# A Nanobody Against a Bacterial YheU Family Protein: Mutations at the Interface

## Target and binding site

The target is a YheU family protein from bacteria, and the sequence used here may be only one domain of it. The binder is a nanobody, a single antibody domain that reaches its target mainly through three loops, CDR1 to CDR3. All structures and binding outcomes in this section are computed, and none has been measured. Both chains are numbered sequentially from their first residue, not by an antibody scheme.

Target sequence: MADSRPQGVELDPSDLSPTALRGLVEEFVSREGTDYGPGEWSLEEKVEQVLDQIGRGEARIVFDLELETVGIVPTSG

Starting binder sequence: QVQLVETGGGSVQAGDSLTLSCAASERTFSILVLGWYRQVPGKEREPVAALSWKNGDTNYADSVEGRFTISRDNAKNTMYLRMSSLKPEDTAVYYCAALVLGENGLFPFYWGQGTQVTVSS

Structure prediction before any mutation:
């Protein structure tokens, strides 16, 4: 089971305050960058999309041991 | 804000067991992740194991899985790394590290000073 997991540990979004969760997502979105099309998606819009995905269980918060950073990954089996 | 103190390092023989401890000496309880890293001189520091403090999720490097066990004692605010079936290649300085919940969406990452583990044939 654990043999194929990414090198990370999951954080439960309910353990974070709304402000902390939003700050985490803002930092993640800013760090990842994107060149999807010309400027239609603002930083705030991408942040809201990710927050919605987390709230619906479609994305998970993972601390990546090797990168020593928090990332957000799709929920997948 | 968070100070981490590793203990339990030392010299042992191959096949022996050793338990490392990492204690947060401050009174903060905002730790999100505690982990162990190790470094052999001349090599990059590498992850060994980590524990998500509140939900108990764990992860281990492939090289130690099945031999090392990370655990916690909430009453003592302490994390442990039980290392069994030690091999000479486990010789390294072991660092405790913590991801903490900061203010304004910040997540500072703190390191301990390290403890030496030496495994002889």
């Amino acid at each position: 089971m654990a043999d194929s997991r990414p090198q990370g540990v999951e954080l439960d979004p309910s353990d974070l305050s709304p402000t902390a969760l939003r700050g985490l997502v803002e930092e993640f979105v800013s760090r990842e960058g994107t060149d999807y099309g010309p400027g239609e998606w603002s930083l705030e819009e991408k942040v809201e999309q990710v927050l919605d995905q987390i709230g619906r269980g479609e994305a998970r918060i993972v601390f990546d041991l090797e990168l020593e950073t928090v990332g957000i990954v799709p929920t997948s089996g | 804000q968070v100070q981490l103190v590793e203990t339990g390092g030392g010299s042992v023989q191959a096949g022996d067991s050793l338990t490392l401890s990492c204690a947060a000496s401050e009174r903060t309880f905002s730790i999100l992740v505690l982990g162990w890293y190790r470094q052999v001189p001349g090599k990059e520091r590498e992850p060994v194991a980590a524990l998500s403090w509140k939900n108990g999720d764990t992860n281990y490097a492939d090289s130690v899985e099945g031999r090392f066990t990370i655990s916690r004692d909430n009453a003592k605010n302490t994390m442990y790394l039980r290392m069994s079936s030690l091999k000479p290649e486990d010789t390294a300085v072991y660092y405790c590290a913590a991801l903490v919940l900061g203010e304004n969406g910040l997540f500072p990452f703190y390191w301990g000073q390290g403890t030496q583990v030496t495994v002889s044939s």

The site on the target is a greasy surface edged with acid. Its hydrophobic residues are V9, L11, L16, A20, L24, F63, L65 and V70, and its acidic ones are E10, D15, E66 and E68. T19 adds a small polar patch on a helix.

In the starting model, the binder's CDR1 places L32 against target L11 and L16, and V33 against V9 and F63. In CDR2, the side chains of S52, N55 and D57 hydrogen-bond to the backbone of target E10, while N59 does the same at G8. D57 also forms a salt bridge with target R5, although it lies close to the like charge of E10. In CDR3, L99 and F109 meet F63, and F107 meets L24. Framework residues Y37, P47 and W111 cover L65 and E68.

Each mutant below is compared with the parent sequence, meaning the best design reached so far.

## 1. E to D at position 103

The mutation is E to D at position 103 in CDR3. The mutant ranks level with the parent sequence, which is therefore kept. Neither E103 nor D103 has a steady contact with the target. Both side chains are acidic and differ only slightly in length, which probably explains the small effect. Elsewhere, binder P47 gains a contact with target E66, with no visible benefit to the ranking.

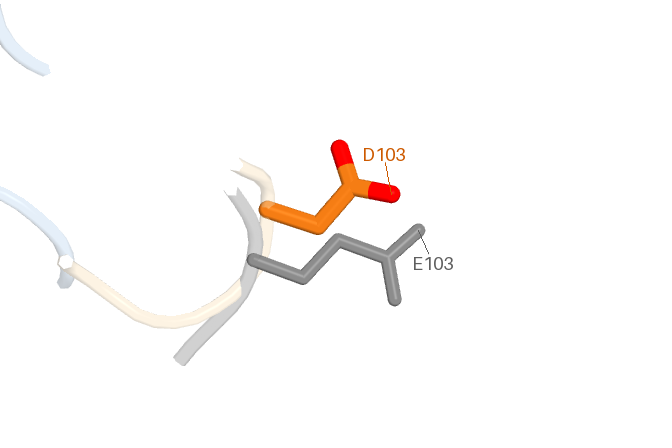
Close-up of E to D at position 103, with the old side chain in gray and the new one in orange; no target residue (blue) is close enough to be drawn. Dashes in these pictures mark polar contacts in a single prediction; a bond that most other predictions lack is treated as absent in the text.

## 2. L to G at position 99

This mutant carries L to G at position 99 in CDR3. It is far less likely to bind than the parent sequence, by the model, and is not carried forward. In the parent, L99 rests against target F63. Glycine has no side chain to offer that aromatic ring, and the loss of greasy surface is a likely reason for the drop. The model finds no reliable placement for the mutant, so its new contacts cannot be read.

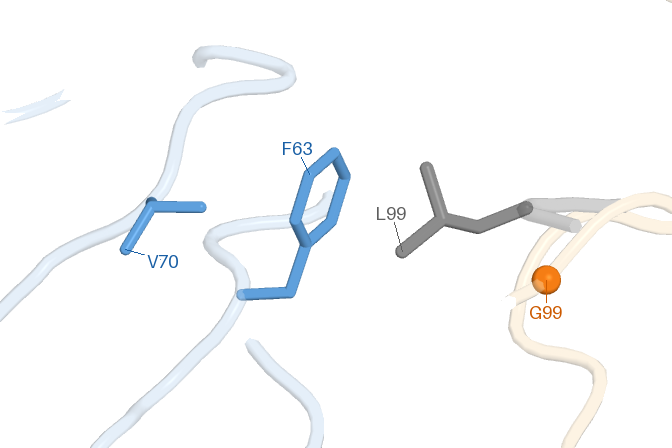
Close-up of L to G at position 99, near target residues F63 and V70.

## 3. F to L at position 107

Here F becomes L at position 107 in CDR3. Computed binding goes up plainly, and the mutant becomes the new parent sequence. F107 touches target L24, and L107 keeps that contact with a smaller, non-aromatic side chain. Binder L101 now reaches L16, while L32 gives up L11 and keeps L16. A compact aliphatic residue may simply suit this aliphatic part of the target better than a bulky ring.

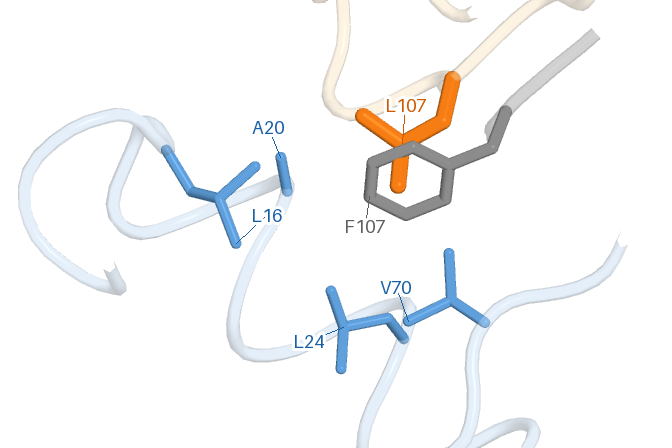
Close-up of F to L at position 107, near target residues L16, A20, L24 and V70.

## 4. G to L at position 105

The mutation is G to L at position 105 in CDR3. It is predicted to be very harmful, and the parent sequence stays. G105 only grazes target T19 and A20, and L105 has no steady contact at all. L32 regains L11, which evidently does not compensate. One inference is that the loop has little room for a large side chain here.

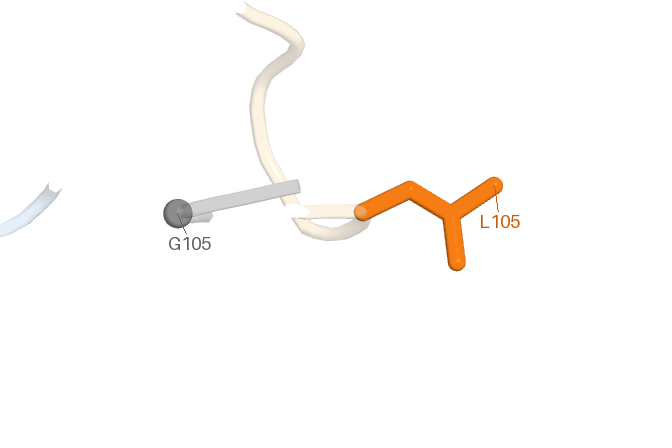
Close-up of G to L at position 105, with the parent binder laid onto the new pose; no target residue is close enough to be drawn.

## 5. N to D at position 104 and G to K at position 105

Two neighboring CDR3 mutations come together: N to D at position 104 and G to K at position 105. The pair ranks worse than the parent sequence and is set aside. D104 settles against target T19, which N104 only brushes. K105, however, loses the light touch of G105 on T19 and A20, and L32 loses L16. The loss of that greasy contact may contribute, but the two mutations cannot be judged separately.

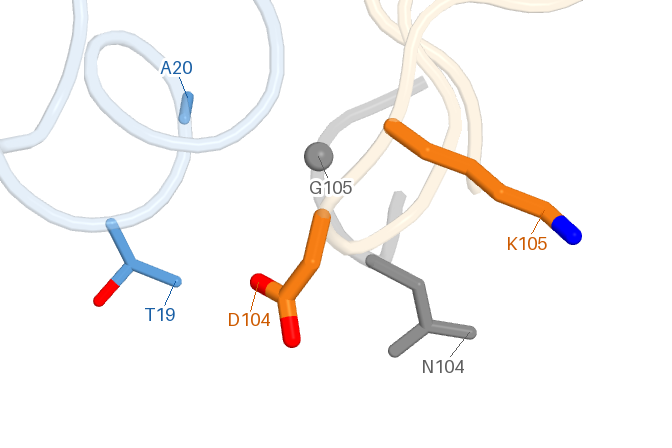
Close-up of N to D at position 104 and G to K at position 105, near target residues T19 and A20.

## 6. G to I at position 105

This mutant replaces G with I at position 105. By the model it is less likely to bind than the parent sequence, which remains in place. I105 makes no steady contact, whereas G105 lightly touches T19 and A20. Binder L101 does gain A20. As a greasy side chain that finds no partner, I105 probably adds bulk without return.

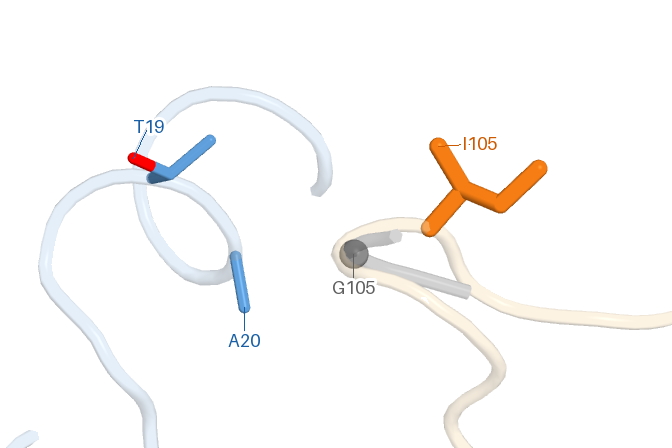
Close-up of G to I at position 105, near target residues T19 and A20.

## 7. L to F at position 32

In CDR1, L becomes F at position 32. Computed binding goes down sharply, so the parent sequence is retained. L32 lies against target L16 in the parent. Phenylalanine is also hydrophobic, but it is larger and aromatic, and the added size may be what the site does not accept. The mutant has no trustworthy pose to confirm this.

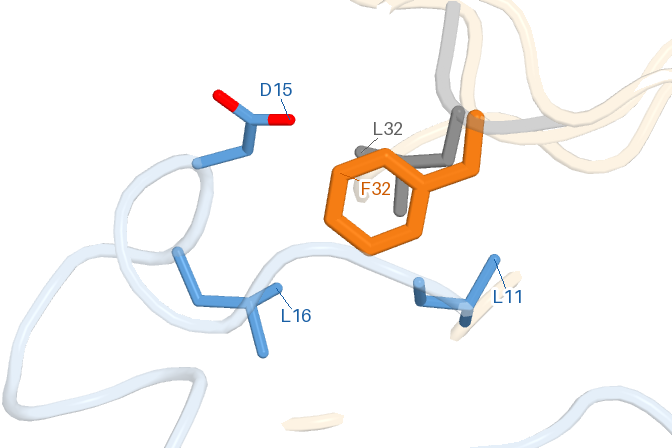
Close-up of L to F at position 32, near target residues L11, D15 and L16.

## 8. L to M at position 99 and L to I at position 107

Two CDR3 mutations are combined: L to M at position 99 and L to I at position 107. The mutant ranks far worse than the parent sequence and goes no further. The parent's L99 covers target F63, and its L107 touches L24. Both replacements are still hydrophobic, so loss of greasy character is not the explanation. The model cannot place the mutant dependably, and which mutation does the damage remains open.

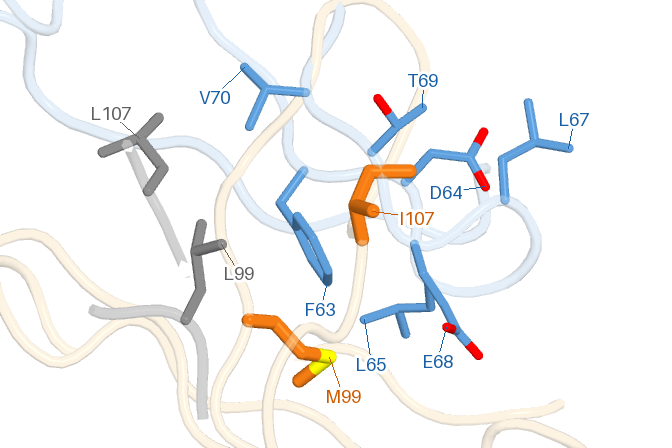
Close-up of L to I at position 107 and L to M at position 99, with the mutant laid onto the parent's pose, near target residues F63, D64, L65, L67, E68, T69 and V70.

## 9. V to I at position 33 and T to V at position 58

This mutant joins V to I at position 33 in CDR1 with T to V at position 58 in CDR2. The pair is predicted to be harmful, and the parent sequence stands. I33 keeps V33's contacts with target V9 and F63 and adds L11. V58 grazes V9 just as T58 does. On contacts alone the mutant looks no poorer, so they do not explain the result, nor do they show which mutation is responsible.

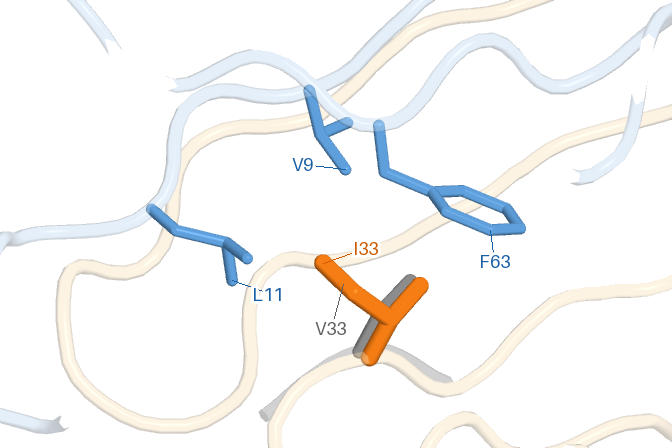
Close-up of V to I at position 33, near target residues V9, L11 and F63.

## 10. S to L at position 52

The mutation is S to L at position 52 in CDR2. Against the parent sequence, the mutant ranks far worse and is dropped. S52 sits against target V9 and hydrogen-bonds through its side chain to the backbone of E10. Leucine's side chain cannot form such a bond, and L52 only skims E10 and L11. Nearby contacts go as well: V33 with F63, Y37 with E68, and N55 with the E10 backbone. The loss of polarity is a likely cause.

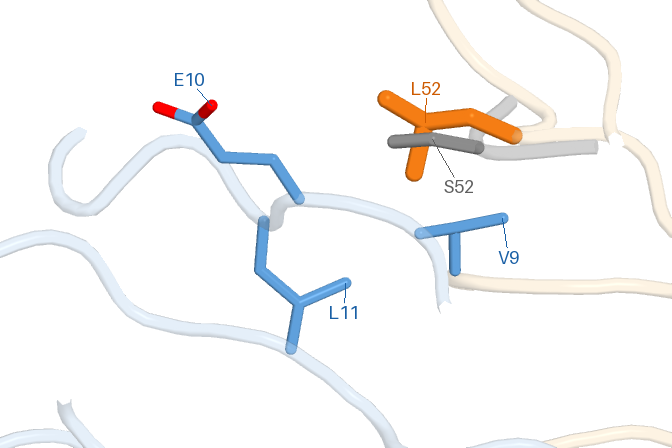
Close-up of S to L at position 52, near target residues V9, E10 and L11.

## 11. G to T at position 105

At position 105, G becomes T. Computed binding goes down, and the parent sequence is kept. The light touch of G105 on T19 and A20 gives way to a firmer contact between T105 and target G23. Threonine is smaller than leucine or lysine and partly polar, yet it still ranks below glycine. This suggests that the presence of a side chain, more than its type, is the difficulty.

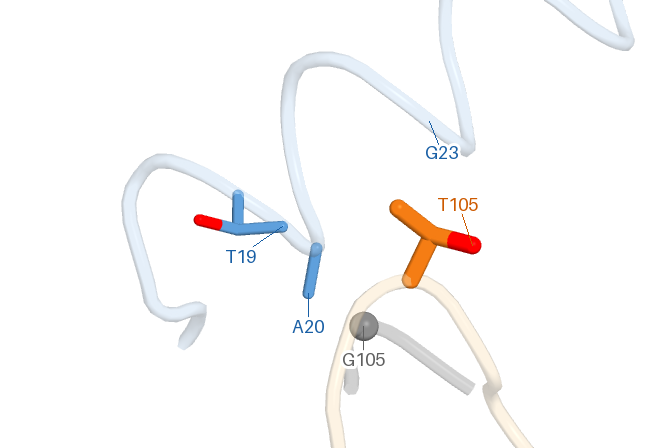
Close-up of G to T at position 105, near target residues T19, A20 and G23.

## 12. L to I at position 32 and L to S at position 107

Here L to I at position 32 in CDR1 is paired with L to S at position 107 in CDR3. The mutant is less likely to bind than the parent sequence, by the model, and is not adopted. I32 moves from target L16 to L11, and S107 loses L24. L101 gains A20 and L106 takes up L24, without rescuing the ranking. Serine is small and polar, a poor match for greasy L24, though the share owed to each mutation is unknown.

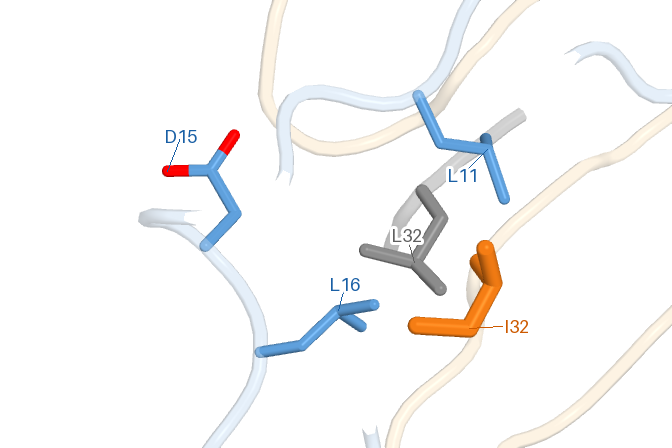
Close-up of L to I at position 32, near target residues L11, D15 and L16.

## 13. L to F at position 101

The mutation is L to F at position 101 in CDR3. It is predicted to be strongly harmful, leaving the parent sequence unchanged. L101 meets target L16 in the parent. Phenylalanine keeps the greasy character but brings a bulkier aromatic ring, which may not fit. With no dependable pose for the mutant, this remains a guess.

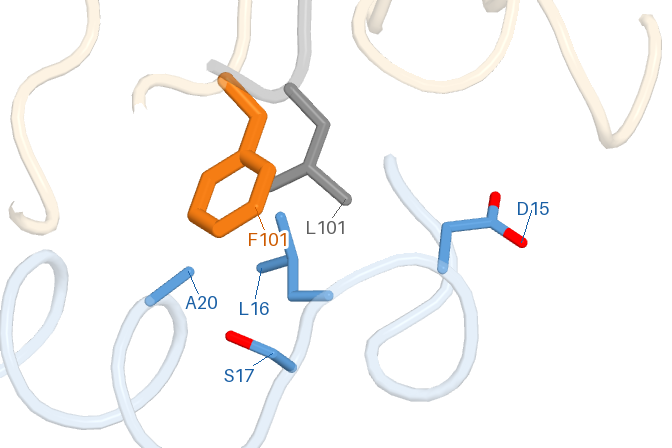
Close-up of L to F at position 101, near target residues D15, L16, S17 and A20.

## 14. D to E at position 57 and G to R at position 105

This mutant combines D to E at position 57 in CDR2 with G to R at position 105 in CDR3. It ranks far worse than the parent sequence, which is retained. E57 keeps the side-chain hydrogen bond to the E10 backbone and the nearby like charge of E10, but loses D57's contact with V9. R105 merely grazes A20, and L32 gains L11. Bulk at position 105 may again be costly, although the pairing prevents a firm assignment.

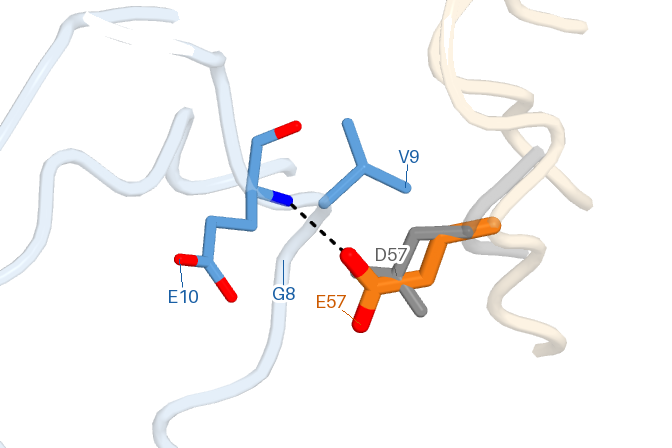
Close-up of D to E at position 57, near target residues G8, V9 and E10.

## 15. S to N at position 52 and L to R at position 106

Two mutations arrive together: S to N at position 52 in CDR2 and L to R at position 106 in CDR3. Computed binding goes up plainly, and this mutant becomes the parent sequence. N52 preserves both the contact with target V9 and the side-chain hydrogen bond to the E10 backbone, as a polar residue can. R106, like L106, has no steady contact. Meanwhile V33 loses F63, N55 loses its bond to E10, and D57 loses V9. The contacts therefore do not account for the gain, which cannot be credited to either mutation.

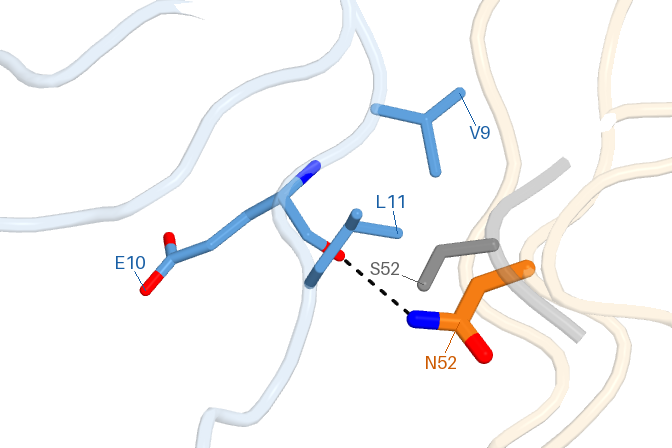
Close-up of S to N at position 52, near target residues V9, E10 and L11.

## 16. G to I at position 105

G to I at position 105 is tested again, now in the new parent sequence. The mutant ranks worse, and the parent sequence is kept. This time I105 does rest against target T19, and L107 gains L16. Extra contact does not help, perhaps because a greasy side chain gains little beside a polar threonine.

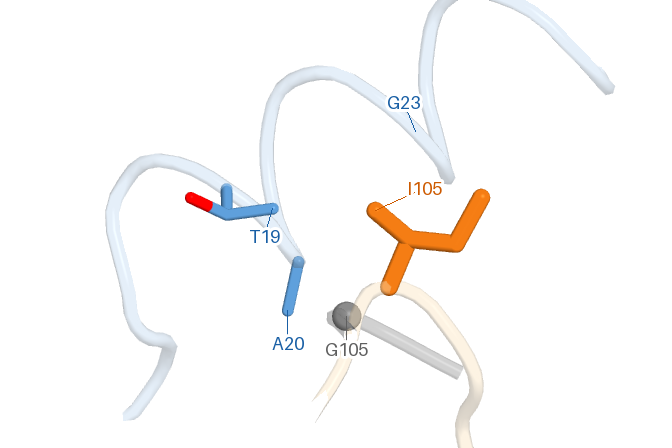
Close-up of G to I at position 105, near target residues T19, A20 and G23.

## The final sequence

The best design overall is the mutant with N52 and R106, which also carries L107 from the earlier step. It is predicted to bind far better than the starting sequence, and the model is moderately confident in its interface.

Final binder sequence: QVQLVETGGGSVQAGDSLTLSCAASERTFSILVLGWYRQVPGKEREPVAALNWKNGDTNYADSVEGRFTISRDNAKNTMYLRMSSLKPEDTAVYYCAALVLGENGRLPFYWGQGTQVTVSS

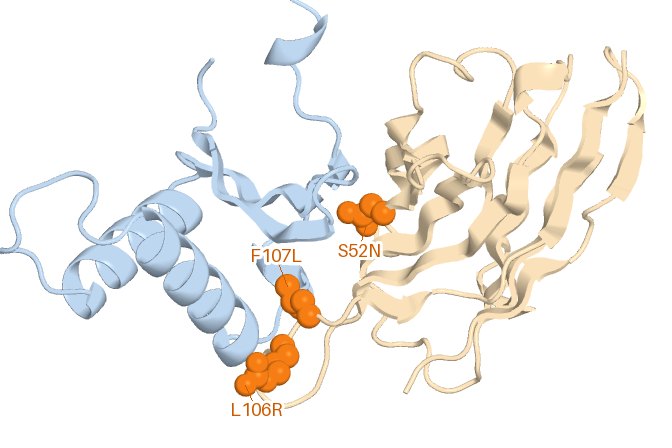
The whole final complex, with the target in pale blue, the binder in pale orange, and the side chains that differ from the start shown as orange spheres.

## What this target wants from a binder

The predictions favor leucine at the greasy center of the interface. L32 meets target L11 and L16, L101 meets L16, and L99 meets F63. Phenylalanine at 32 or 101 and glycine at 99 are each strongly unfavorable on their own. Isoleucine at 32 and methionine at 99 appear only in unfavorable pairs, so the case against them is weaker. At position 107, leucine is preferred to phenylalanine, but the final model lists no contact for it, so the reason is uncertain.

Position 52 calls for a small or medium polar side chain that can hydrogen-bond to the E10 backbone. Serine and asparagine both do so, while leucine is best avoided. Whether asparagine itself improves on serine is unresolved, because it came with R106. Position 105 favors glycine: isoleucine, leucine and threonine all rank lower alone, and lysine and arginine do so in pairs.

Valine at 33 and aspartate at 57 are reasonable to keep, though their replacements were tested only alongside other mutations. Y37, P47, A50, K54, N59, F109 and W111 also line the final interface. None of them was varied, so their importance is inferred from contacts alone. Overall, the predictions favor fitted aliphatic side chains over the greasy surface, polar ones at the E10 backbone, and no added bulk at position 105.